# Editing a nanobody against a SleB-domain cell wall hydrolase

A phenylalanine just short of the target's C terminus is the most distinctive residue of this site, reaching past the nanobody's binding loops to touch its framework. The target is a cell wall hydrolase SleB domain-containing protein from Hyphomicrobiales.

Target: MTGAYTTGNVVAASDKELWCLATAIYFEARGESYRGQVAVAQVVLNRVKDHRYPDTICGVVYQNQHRRNACQFSFACDGIPEVINDRTSWAQAQDIAAKFTNGELYLTEVADSTHYHATYVSPAWAPRMEKVTQIGLHVFYKFKRGWLFG

Starting nanobody: QVQLQESGGGLVQAGGSLRLSCAASGRNFNIIIMGWFRQAPGKEREFVAAIIWVRGITYDADSVKGRFAISRDNAKNTVYLQMNSLKPEDTAVYYCAAEVDDLSVGFGGLEDYWGQGTQVTVSS

This is the structural model for those sequences.
């Protein structure tokens, strides 16, 4: 697999923020390749920088948890502490979270993507967004220029 | 699927005030931006005001700047348009519009919705 990682911006992150990022990687992407997990981390951080979304990692990861079927991450909706049973996958998620926020991991092909879907689904929203890249079984997207309101 | 329901329109004398409300309801969505457009008879629909939901950043059209104020109530998924110093040329059907992340498939994605409109009539 080609595609070395480049350096990214250092993001000051508390232990709590690192935990939230690692949690998202673990529960959302632990079945993906290492590169796919880094891509998910990058999407989370891209949302933090985007004014349309909360400005903290935990805010993005737990956004919209008032409904059990309305969260981006299912673990975020249930209010029950999630059990980490796969110590190897957890250690990798923590390592990725630390390296990403320390600027050691960045995927140029993911760029400023804020959205993705599995290659085997065709969400109605996808044509309204700009396709950026595909990594493994995920296709990544960003907002198009110009909003409904302007 | 999301529904937008406007309320608060009506007849008002020039110089008066009205407050429009628009409530978003449904499942599997996060509001990204909500706002208002208006359409007078024989004219194209035009932008009035919008608010970026999470951070509360607002925009106003030049024609209403200083007279209209947009705000929201996060708990009620409701946007408000406070209209002051109303003029006969503000007479129009006011439409609520929203851009939302659809959370039902994938890692959320852009969908847009419109209300049915509420009539505002400003008499001289």
């Amino acid at each position: 697999m080609t595609g070395a990682y480049t350096t990214g911006n250092v993001v000051a992150a508390s232990d709590k923020e690192l935990w939230c990022l690692a949690t998202a990687i673990y529960f959302e992407a632990r079945g993906e390749s290492y590169r796919g997990q880094v891509a998910v981390a990058q999407v989370v951080l891209n949302r933090v920088k985007d004014h349309r979304y909360p400005d903290t990692i935990c805010g993005v990861v737990y956004q919209n948890q008032h409904r059990r079927n309305a969260c981006q991450f299912s673990f975020a909706c249930d209010g029950i502490p999630e059990v980490i049973n796969d110590r190897t996958s957890w250690a990798q998620a923590q390592d990725i979270a630390a390296k990403f926020t320390n600027g050691e991991l960045y995927l140029t092909e993911v760029a400023d993507s804020t959205h993705y879907h599995a290659t085997y689904v065709s969400p109605a929203w996808a044509p309204r967004m700009e396709k950026v890249t595909q990594i493994g079984l995920h296709v990544f997207y960003k907002f198009k220029r110009g909003w409904l309101f302007g | 699927q999301v529904q937008l329901q406007e309320s608060g329109g009506g007849l008002v004398q020039a110089g008066g005030s009205l407050r429009l409300s628009c409530a978003a309801s449904g499942r599997n969505f996060n509001i990204i931006i909500m706002g208002w457009f208006r359409q007078a008879p024989g004219k194209e629909r035009e932008f009035v005001a919008a608010i970026i939901w999470v951070r509360g950043i607002t925009y106003d059209a030049d024609s209403v700047k200083g007279r209209f104020a947009i705000s929201r109530d996060n708990a009620k998924n409701t946007v408000y348009l406070q209209m002051n110093s109303l003029k006969p040329e503000d007479t129009a059907v006011y439409y609520c519009a929203a851009e939302v992340d659809d959370l039902s498939v994938g890692f959320g994605g852009l969908e847009d919705y419109w209300g049915q409109g509420t009539q505002v009539t400003v008499s001289s």

The structures here are computed, and every effect on binding comes from calculation rather than experiment. Numbering runs sequentially along each chain, with no antibody scheme. Edits are always to the binder, and each trial builds on the current lead, initially the starting nanobody.

## Trial 1: N28→Y/L110→Y

For N28→Y/L110→Y, we'd expect stronger binding than the starting design's. In CDR1, N28 only grazes the target, whereas Y28 rests against the target's N69 and makes a backbone hydrogen bond with it. In CDR3, L110 touches the target's M129 and F143, while Y110 lies against M129 and R128. Either ring could help by covering more surface. The pair becomes the current lead.

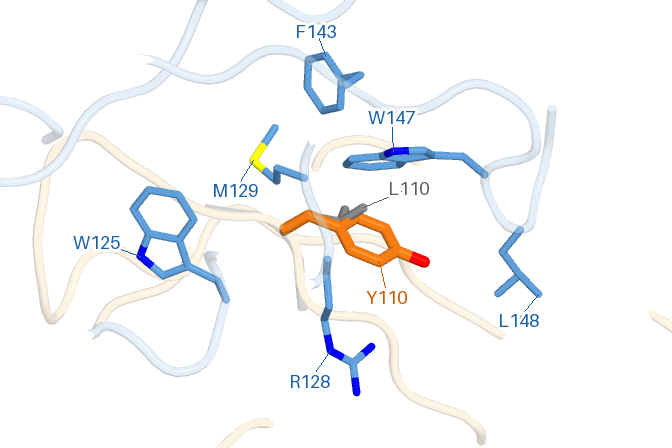
L110→Y near the target's R128, M129 and F143, with the old side chain gray, the new one orange and target residues blue. Throughout, dashed lines are the polar contacts of just the one model drawn; the discussion ignores those that don't recur across predictions.

## Trial 2: I33→V/D101→T

I33→V/D101→T probably leaves the binder holding far less tightly, and no reliable complex is predicted. In the current lead, I33 in CDR1 touches the target's F149, and D101 in CDR3 hydrogen-bonds to its Y53 and H115. Valine trims a hydrophobic contact and threonine removes a carboxylate; either might be costly.

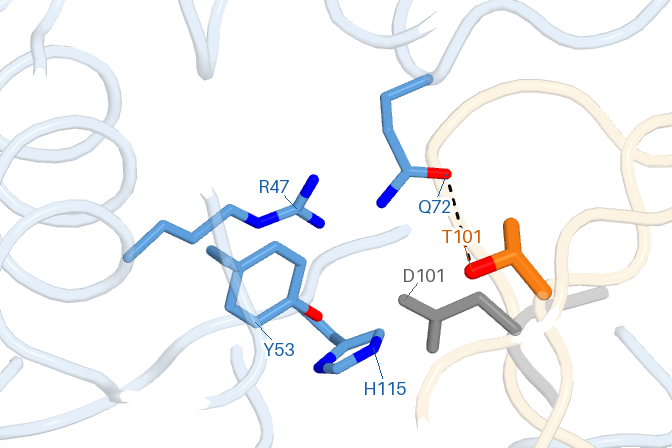
D101→T beside the target's R47, Y53, Q72 and H115.

## Trial 3: G108→V/G109→W

Should the binder carry G108→V/G109→W, its predicted affinity falls sharply, with no trustworthy pose. The backbone of G108 hydrogen-bonds to the target's Q72 and W125, while G109 skims its H115 and W125. I suspect this stretch of CDR3 lacks room for the side chains, or needs glycine's backbone freedom.

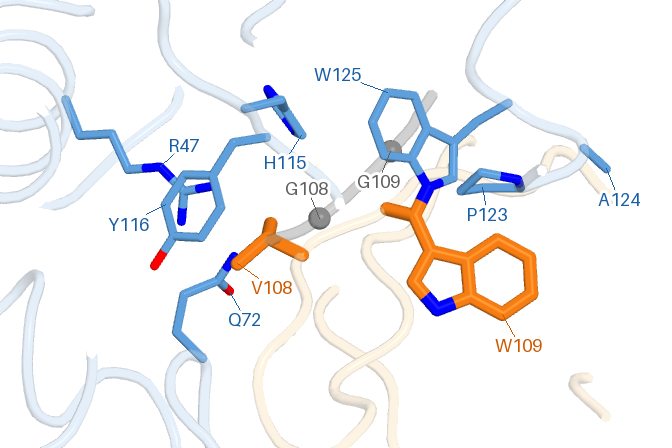
G108→V/G109→W among the target's Q72, H115 and W125.

## Trial 4: N30→D/R55→F

With N30→D/R55→F, we'd expect much weaker binding, and the model cannot place the binder with confidence. N30 in CDR1 hydrogen-bonds to the target's N64, R67 and A70. R55 in CDR2 bonds to the backbone of the target's V48, D50 and Y53. Phenylalanine cannot make those bonds, and aspartate gives up the amide's ability to donate, so both are suspects.

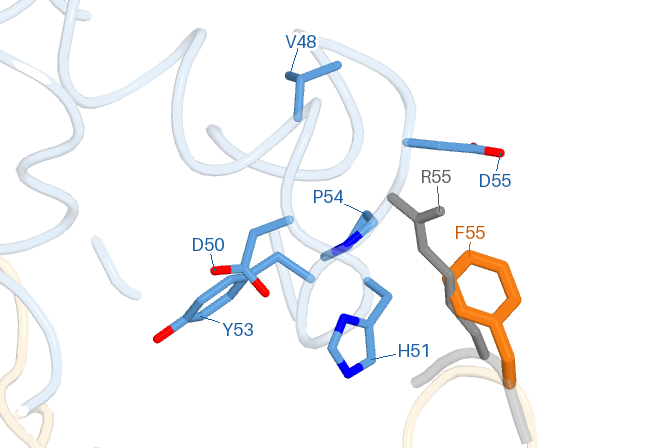
R55→F beside the target's V48, D50, H51 and Y53.

## Trial 5: F29→V/Y110→H

F29→V/Y110→H probably loosens the modelled binding. CDR1 position 29 hardly meets the target with either residue. H110 keeps the target's M129 and reaches F143 and W147, but gives up tyrosine's contact with R128. That exchange may be unfavorable, or the smaller valine may support CDR1 less well.

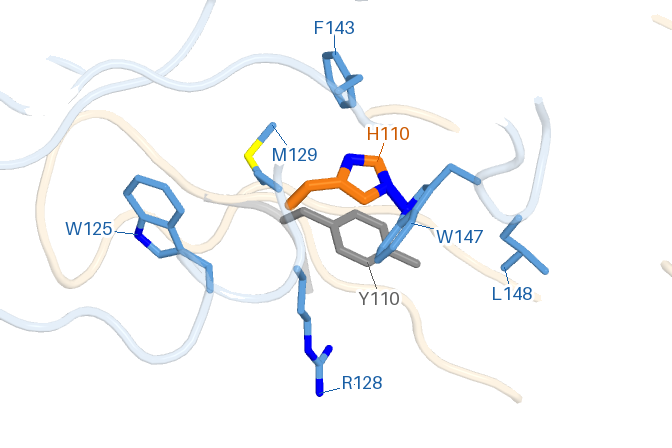
Y110→H near the target's R128, M129, F143 and W147.

## Trial 6: R55→N/G108→L

Should the binder carry R55→N/G108→L, its computed affinity drops steeply, and no convincing pose emerges. Asparagine is probably too short to span the target backbone as R55 does. Leucine adds bulk where G108 brings the binder's own backbone against the target's Q72 and W125. The two effects cannot be separated here.

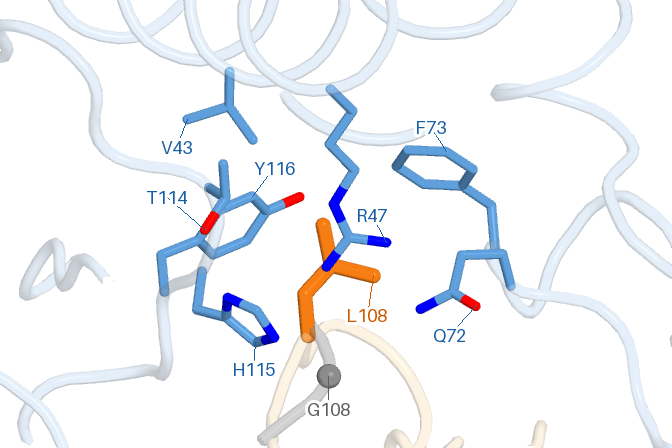
G108→L near the target's R47, Q72, F73 and Y116.

## Trial 7: N30→Y/L103→T

For N30→Y/L103→T, we'd expect weaker binding than the current lead's. Y30 exchanges asparagine's hydrogen bonds for ones to the target's R47 and Q63. In CDR3, T103 keeps leucine's contacts with the target's A70 and Q72 and adds a bond to the N69 backbone. These contacts don't explain the decline, though the binder's F107 does lose its backbone bond to the target's R47.

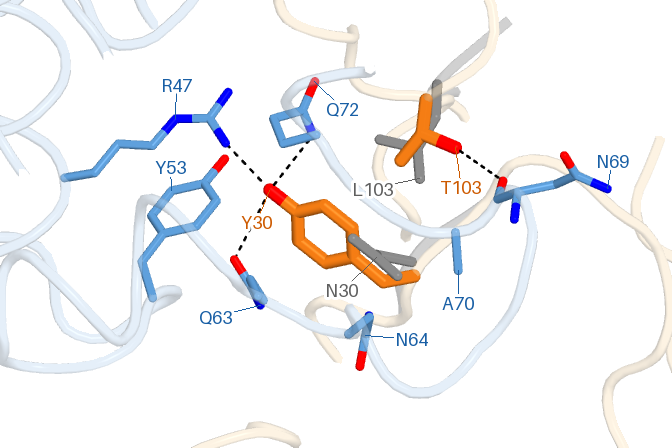
N30→Y/L103→T among the target's R47, Q63, N69, A70 and Q72.

## Trial 8: N30→S/E99→F

N30→S/E99→F probably tightens the modelled binding. S30 keeps the hydrogen bond to the target's N64, trading R67 and A70 for Q63. In CDR3, E99 lies along the target's W147, L148 and F149 and bonds to the backbone there; F99 touches only L148. Nearby, the binder's I33 and I52 gain contacts with this tail while F37 and A97 lose theirs. Removing a charge from a hydrophobic patch may help, as may the compact serine. Both edits join the current lead.

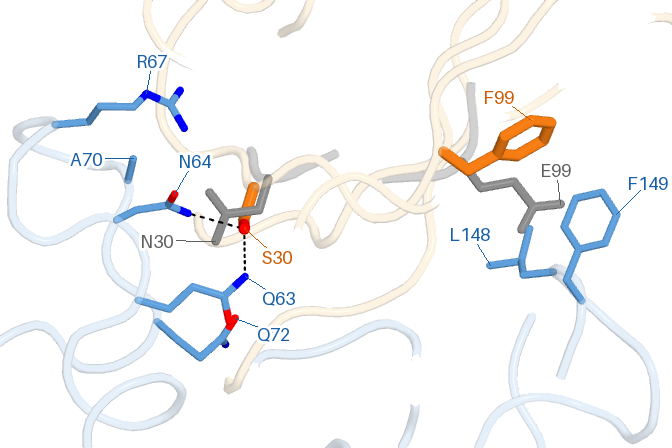
N30→S/E99→F with the target's Q63, N64, L148 and F149.

## Trial 9: S30→Y/F107→L

Should the binder carry S30→Y/F107→L, its predicted affinity falls a long way. Y30 leans toward the target's Y53 and P54, losing serine's bonds to Q63 and N64. In CDR3, L107 occupies the same pocket as F107, lined by the target's V43, R47, Q72, F73 and Y116, but loses the backbone bond with Y116. The binder's V105 also leaves the target's V121 and P123. Leucine may fill the pocket poorly, although tyrosine at 30 has now accompanied a decline twice.

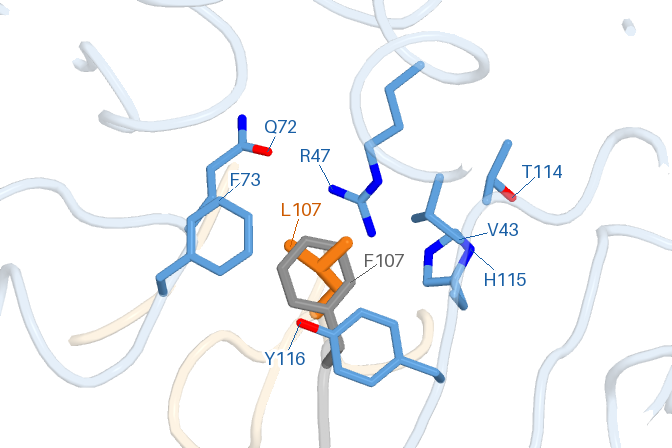
F107→L among the target's V43, R47, F73 and Y116.

## Trial 10: Y28→F/F99→I

With Y28→F/F99→I, we'd expect weaker binding. F28 preserves tyrosine's interactions with the target's N69. I99 shifts from the target's L148 to W147, and the binder's Y110 loses L148 too. Poorer coverage of that leucine is a plausible cause, though I can't exclude the missing hydroxyl at 28.

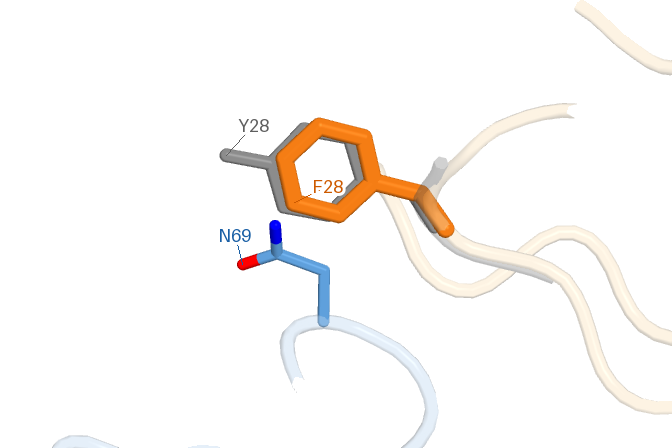
Y28→F beside the target's N69.

## Trial 11: Y28→E/V54→L

Y28→E/V54→L probably leaves the modelled binding much looser. The binder's E28 still hydrogen-bonds to the target's N69, but the ring contact and backbone pairing are gone. In CDR2, L54 touches the target's Y53 and P54 just as valine does, yet neighboring R55 loses its bond to the target's V48. The longer side chain may be nudging CDR2 out of place.

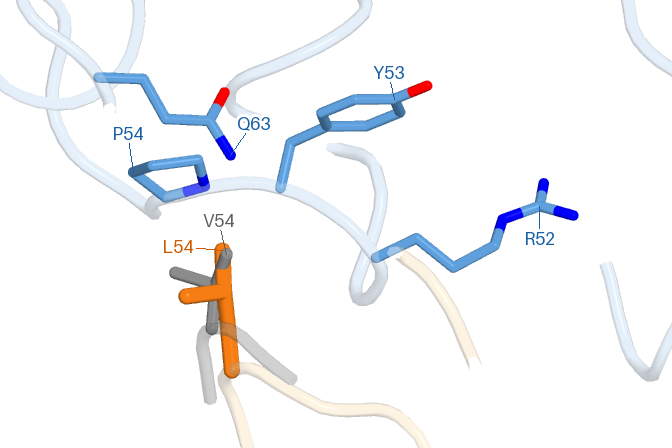
V54→L next to the target's Y53 and P54.

## Trial 12: I57→V/L103→Y

Should the binder carry I57→V/L103→Y, its affinity is predicted to fall. Shortening I57 in CDR2 removes a steady contact with the target's H51. Y103 keeps leucine's contacts with the target's A70, C71 and Q72 and adds a hydrogen bond to Q72, while the binder's D102 loses the target's W125. The new bond apparently fails to offset the losses.

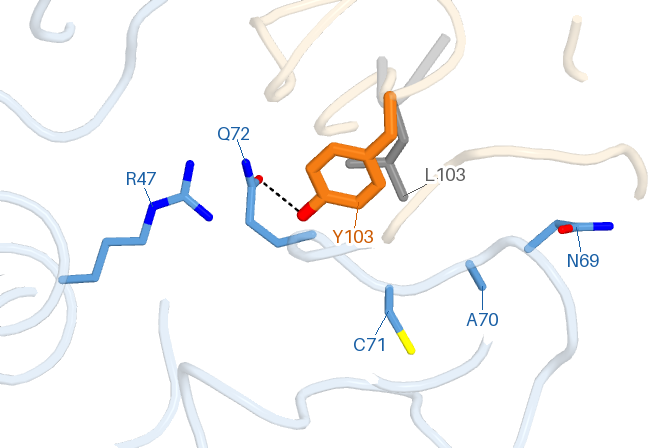
L103→Y against the target's A70, C71 and Q72.

## Trial 13: F29→E/I32→W

For F29→E/I32→W, we'd expect far weaker binding. E29 engages the target's H66 and R67, where phenylalanine has little contact. W32 keeps isoleucine's partners, the target's R52 and F143, and adds Y53 and W147. But the binder's Y28 comes away from the target's N69, and S30 loses Q63. The new charge or the bulky indole seems to displace the rest of CDR1.

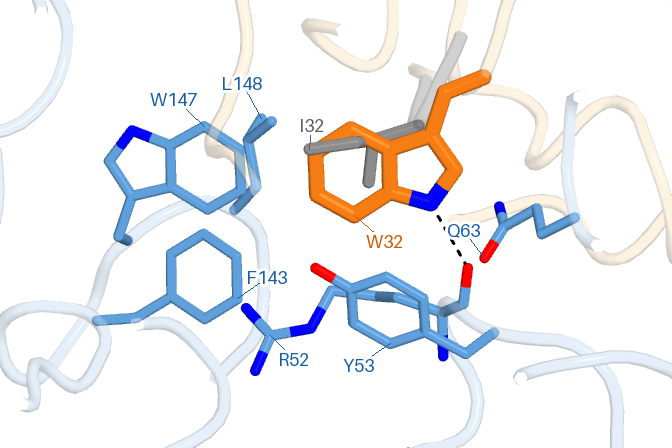
I32→W among the target's R52, Y53, F143 and W147.

## Trial 14: R27→E/L103→V

R27→E/L103→V probably strengthens the modelled binding. CDR1 position 27 only brushes the target's N69 before and after, and V103 keeps leucine's contacts with the target's A70, C71 and Q72. The binder's S30 gains a hydrogen bond to Q72. Valine may leave that glutamine more room, or the charge reversal may suit a site rich in arginine, but the contacts settle neither idea. Both edits enter the current lead.

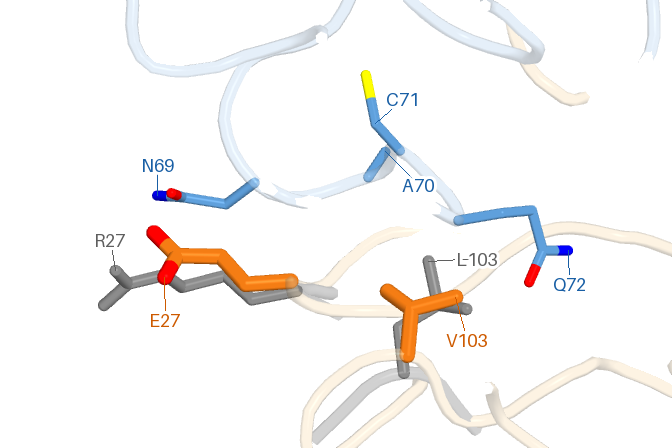
R27→E/L103→V near the target's N69, A70, C71 and Q72.

## Trial 15: Y28→N/G106→W

Should the binder carry Y28→N/G106→W, its computed affinity goes down. In CDR3, G106 scarcely touches the target, whereas W106 reaches in among the target's A24, V61, F73, F75 and Y116 and hydrogen-bonds to its E28. Meanwhile the binder's N28 loses tyrosine's hold on the target's N69. That loss may outweigh the new burial, or the tryptophan may itself strain the fit.

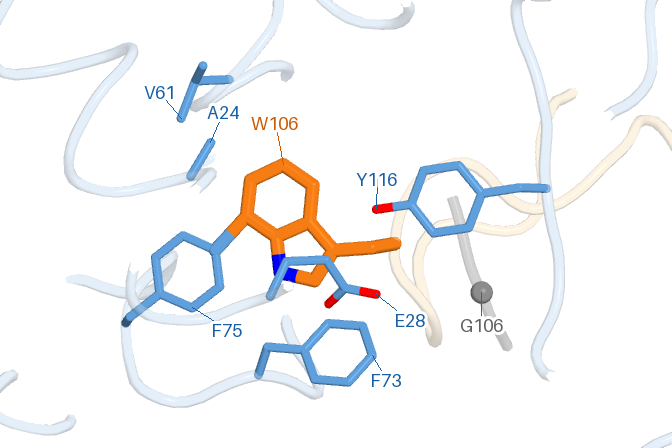
G106→W among the target's E28, V61, F73 and F75, with the old binder laid onto the new pose.

## Trial 16: S30→L/G108→I

With S30→L/G108→I, we'd expect much weaker binding. L30 sits against the target's Q63, N64 and Q72 but cannot replace serine's hydrogen bonds to them. I108 reaches the target's F73 and Y116, giving up glycine's backbone bonds, which in the current lead go to R47 and H115. Both edits put hydrocarbon in polar surroundings, which probably costs more than it returns.

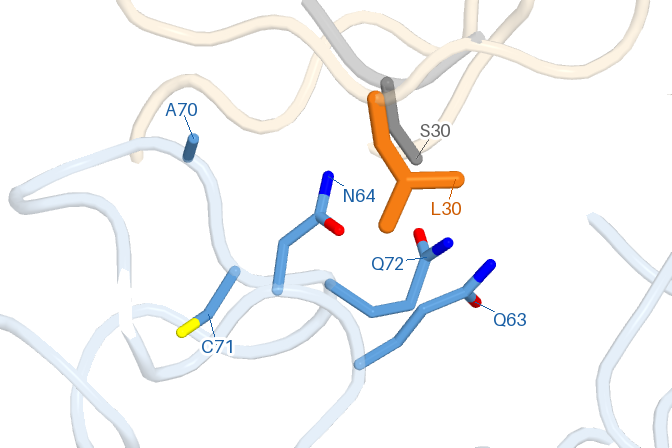
S30→L beside the target's Q63, N64 and Q72.

## Trial 17: V54→R/G108→S

V54→R/G108→S probably leaves the modelled binding far looser. R54 keeps valine's contact with the target's P54 but loses Y53. S108 only grazes the target, without glycine's bonds to R47 and H115, and the binder's D102 and V105 lose contacts too. Even a small side chain at 108 may unseat CDR3, though the arginine could share the blame.

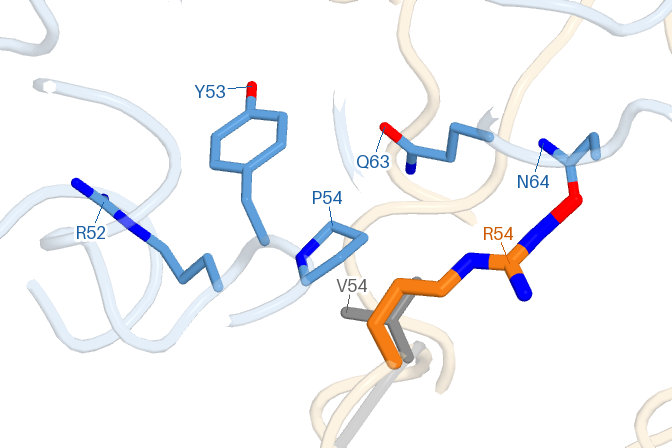
V54→R near the target's R52, Y53 and P54.

## Trial 18: S30→N/R55→N

Should the binder carry S30→N/R55→N, its predicted affinity declines. N30 keeps the bond to the target's N64 but loses Q63 and Q72. N55 bonds only to the target's H51 backbone, where arginine also reaches V48, D50 and Y53. Both networks thin out, yet a pose survives, suggesting that G108→L contributed to the larger drop in trial 6.

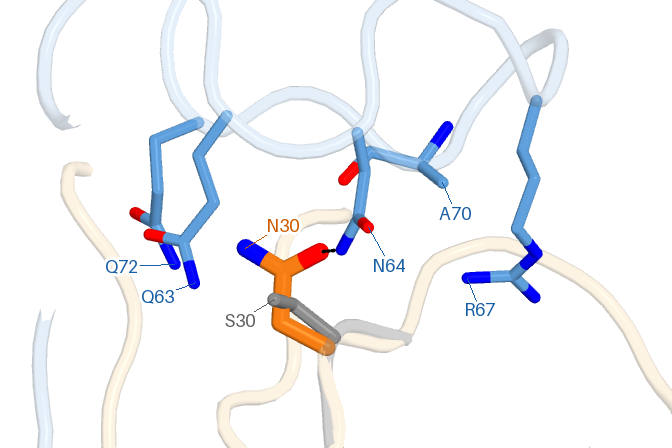
S30→N among the target's Q63, N64 and Q72.

## The resulting design

The best design overall comes from trial 14 and carries R27→E/N28→Y/N30→S/E99→F/L103→V/L110→Y. It has a confidently modelled interface and is predicted to bind far more strongly than the starting nanobody.

Final nanobody: QVQLQESGGGLVQAGGSLRLSCAASGEYFSIIIMGWFRQAPGKEREFVAAIIWVRGITYDADSVKGRFAISRDNAKNTVYLQMNSLKPEDTAVYYCAAFVDDVSVGFGGYEDYWGQGTQVTVSS

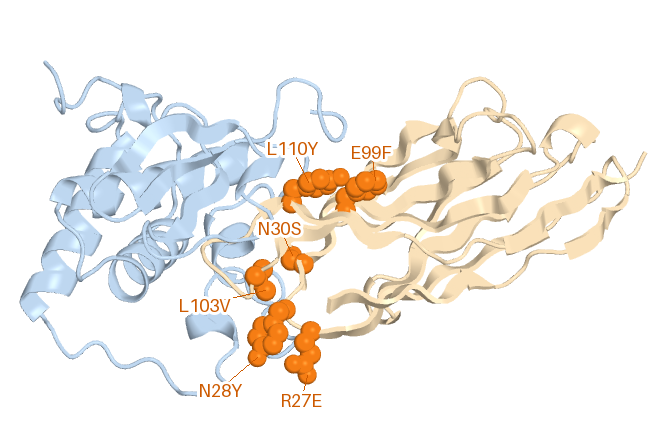
The whole final complex, with the target pale blue, the binder pale orange and side chains that differ from the start as orange spheres.

## What this target wants from a binder

Because the edits come in pairs, these preferences are inferences. In CDR3, the predictions favor phenylalanine at 107 in the pocket by the target's V43, F73 and Y116, followed by glycine at 108; every variant with a side chain at 108 fares far worse. They also favor aspartate at 101 facing the target's R47, Y53 and H115, a compact valine at 103, phenylalanine at 99 against the target's L148, and tyrosine at 110 over its R128 and M129. The binder's E111 and D112 form salt bridges with that arginine, though neither is tested.

In CDR1, the predictions favor tyrosine at 28 against the target's N69, a small polar serine at 30 among its Q63, N64 and Q72, and isoleucines at 32 and 33 toward its hydrophobic C-terminal region. In CDR2, they favor valine at 54, isoleucine at 57 and a long arginine at 55 to bond with the target's backbone from V48 to Y53.

The predictions argue against bulk at binder positions 30, 54 and 108, and against trading established hydrogen bonds for extra surface. Several variants add contacts and still fare worse, so check what each edit dislodges elsewhere.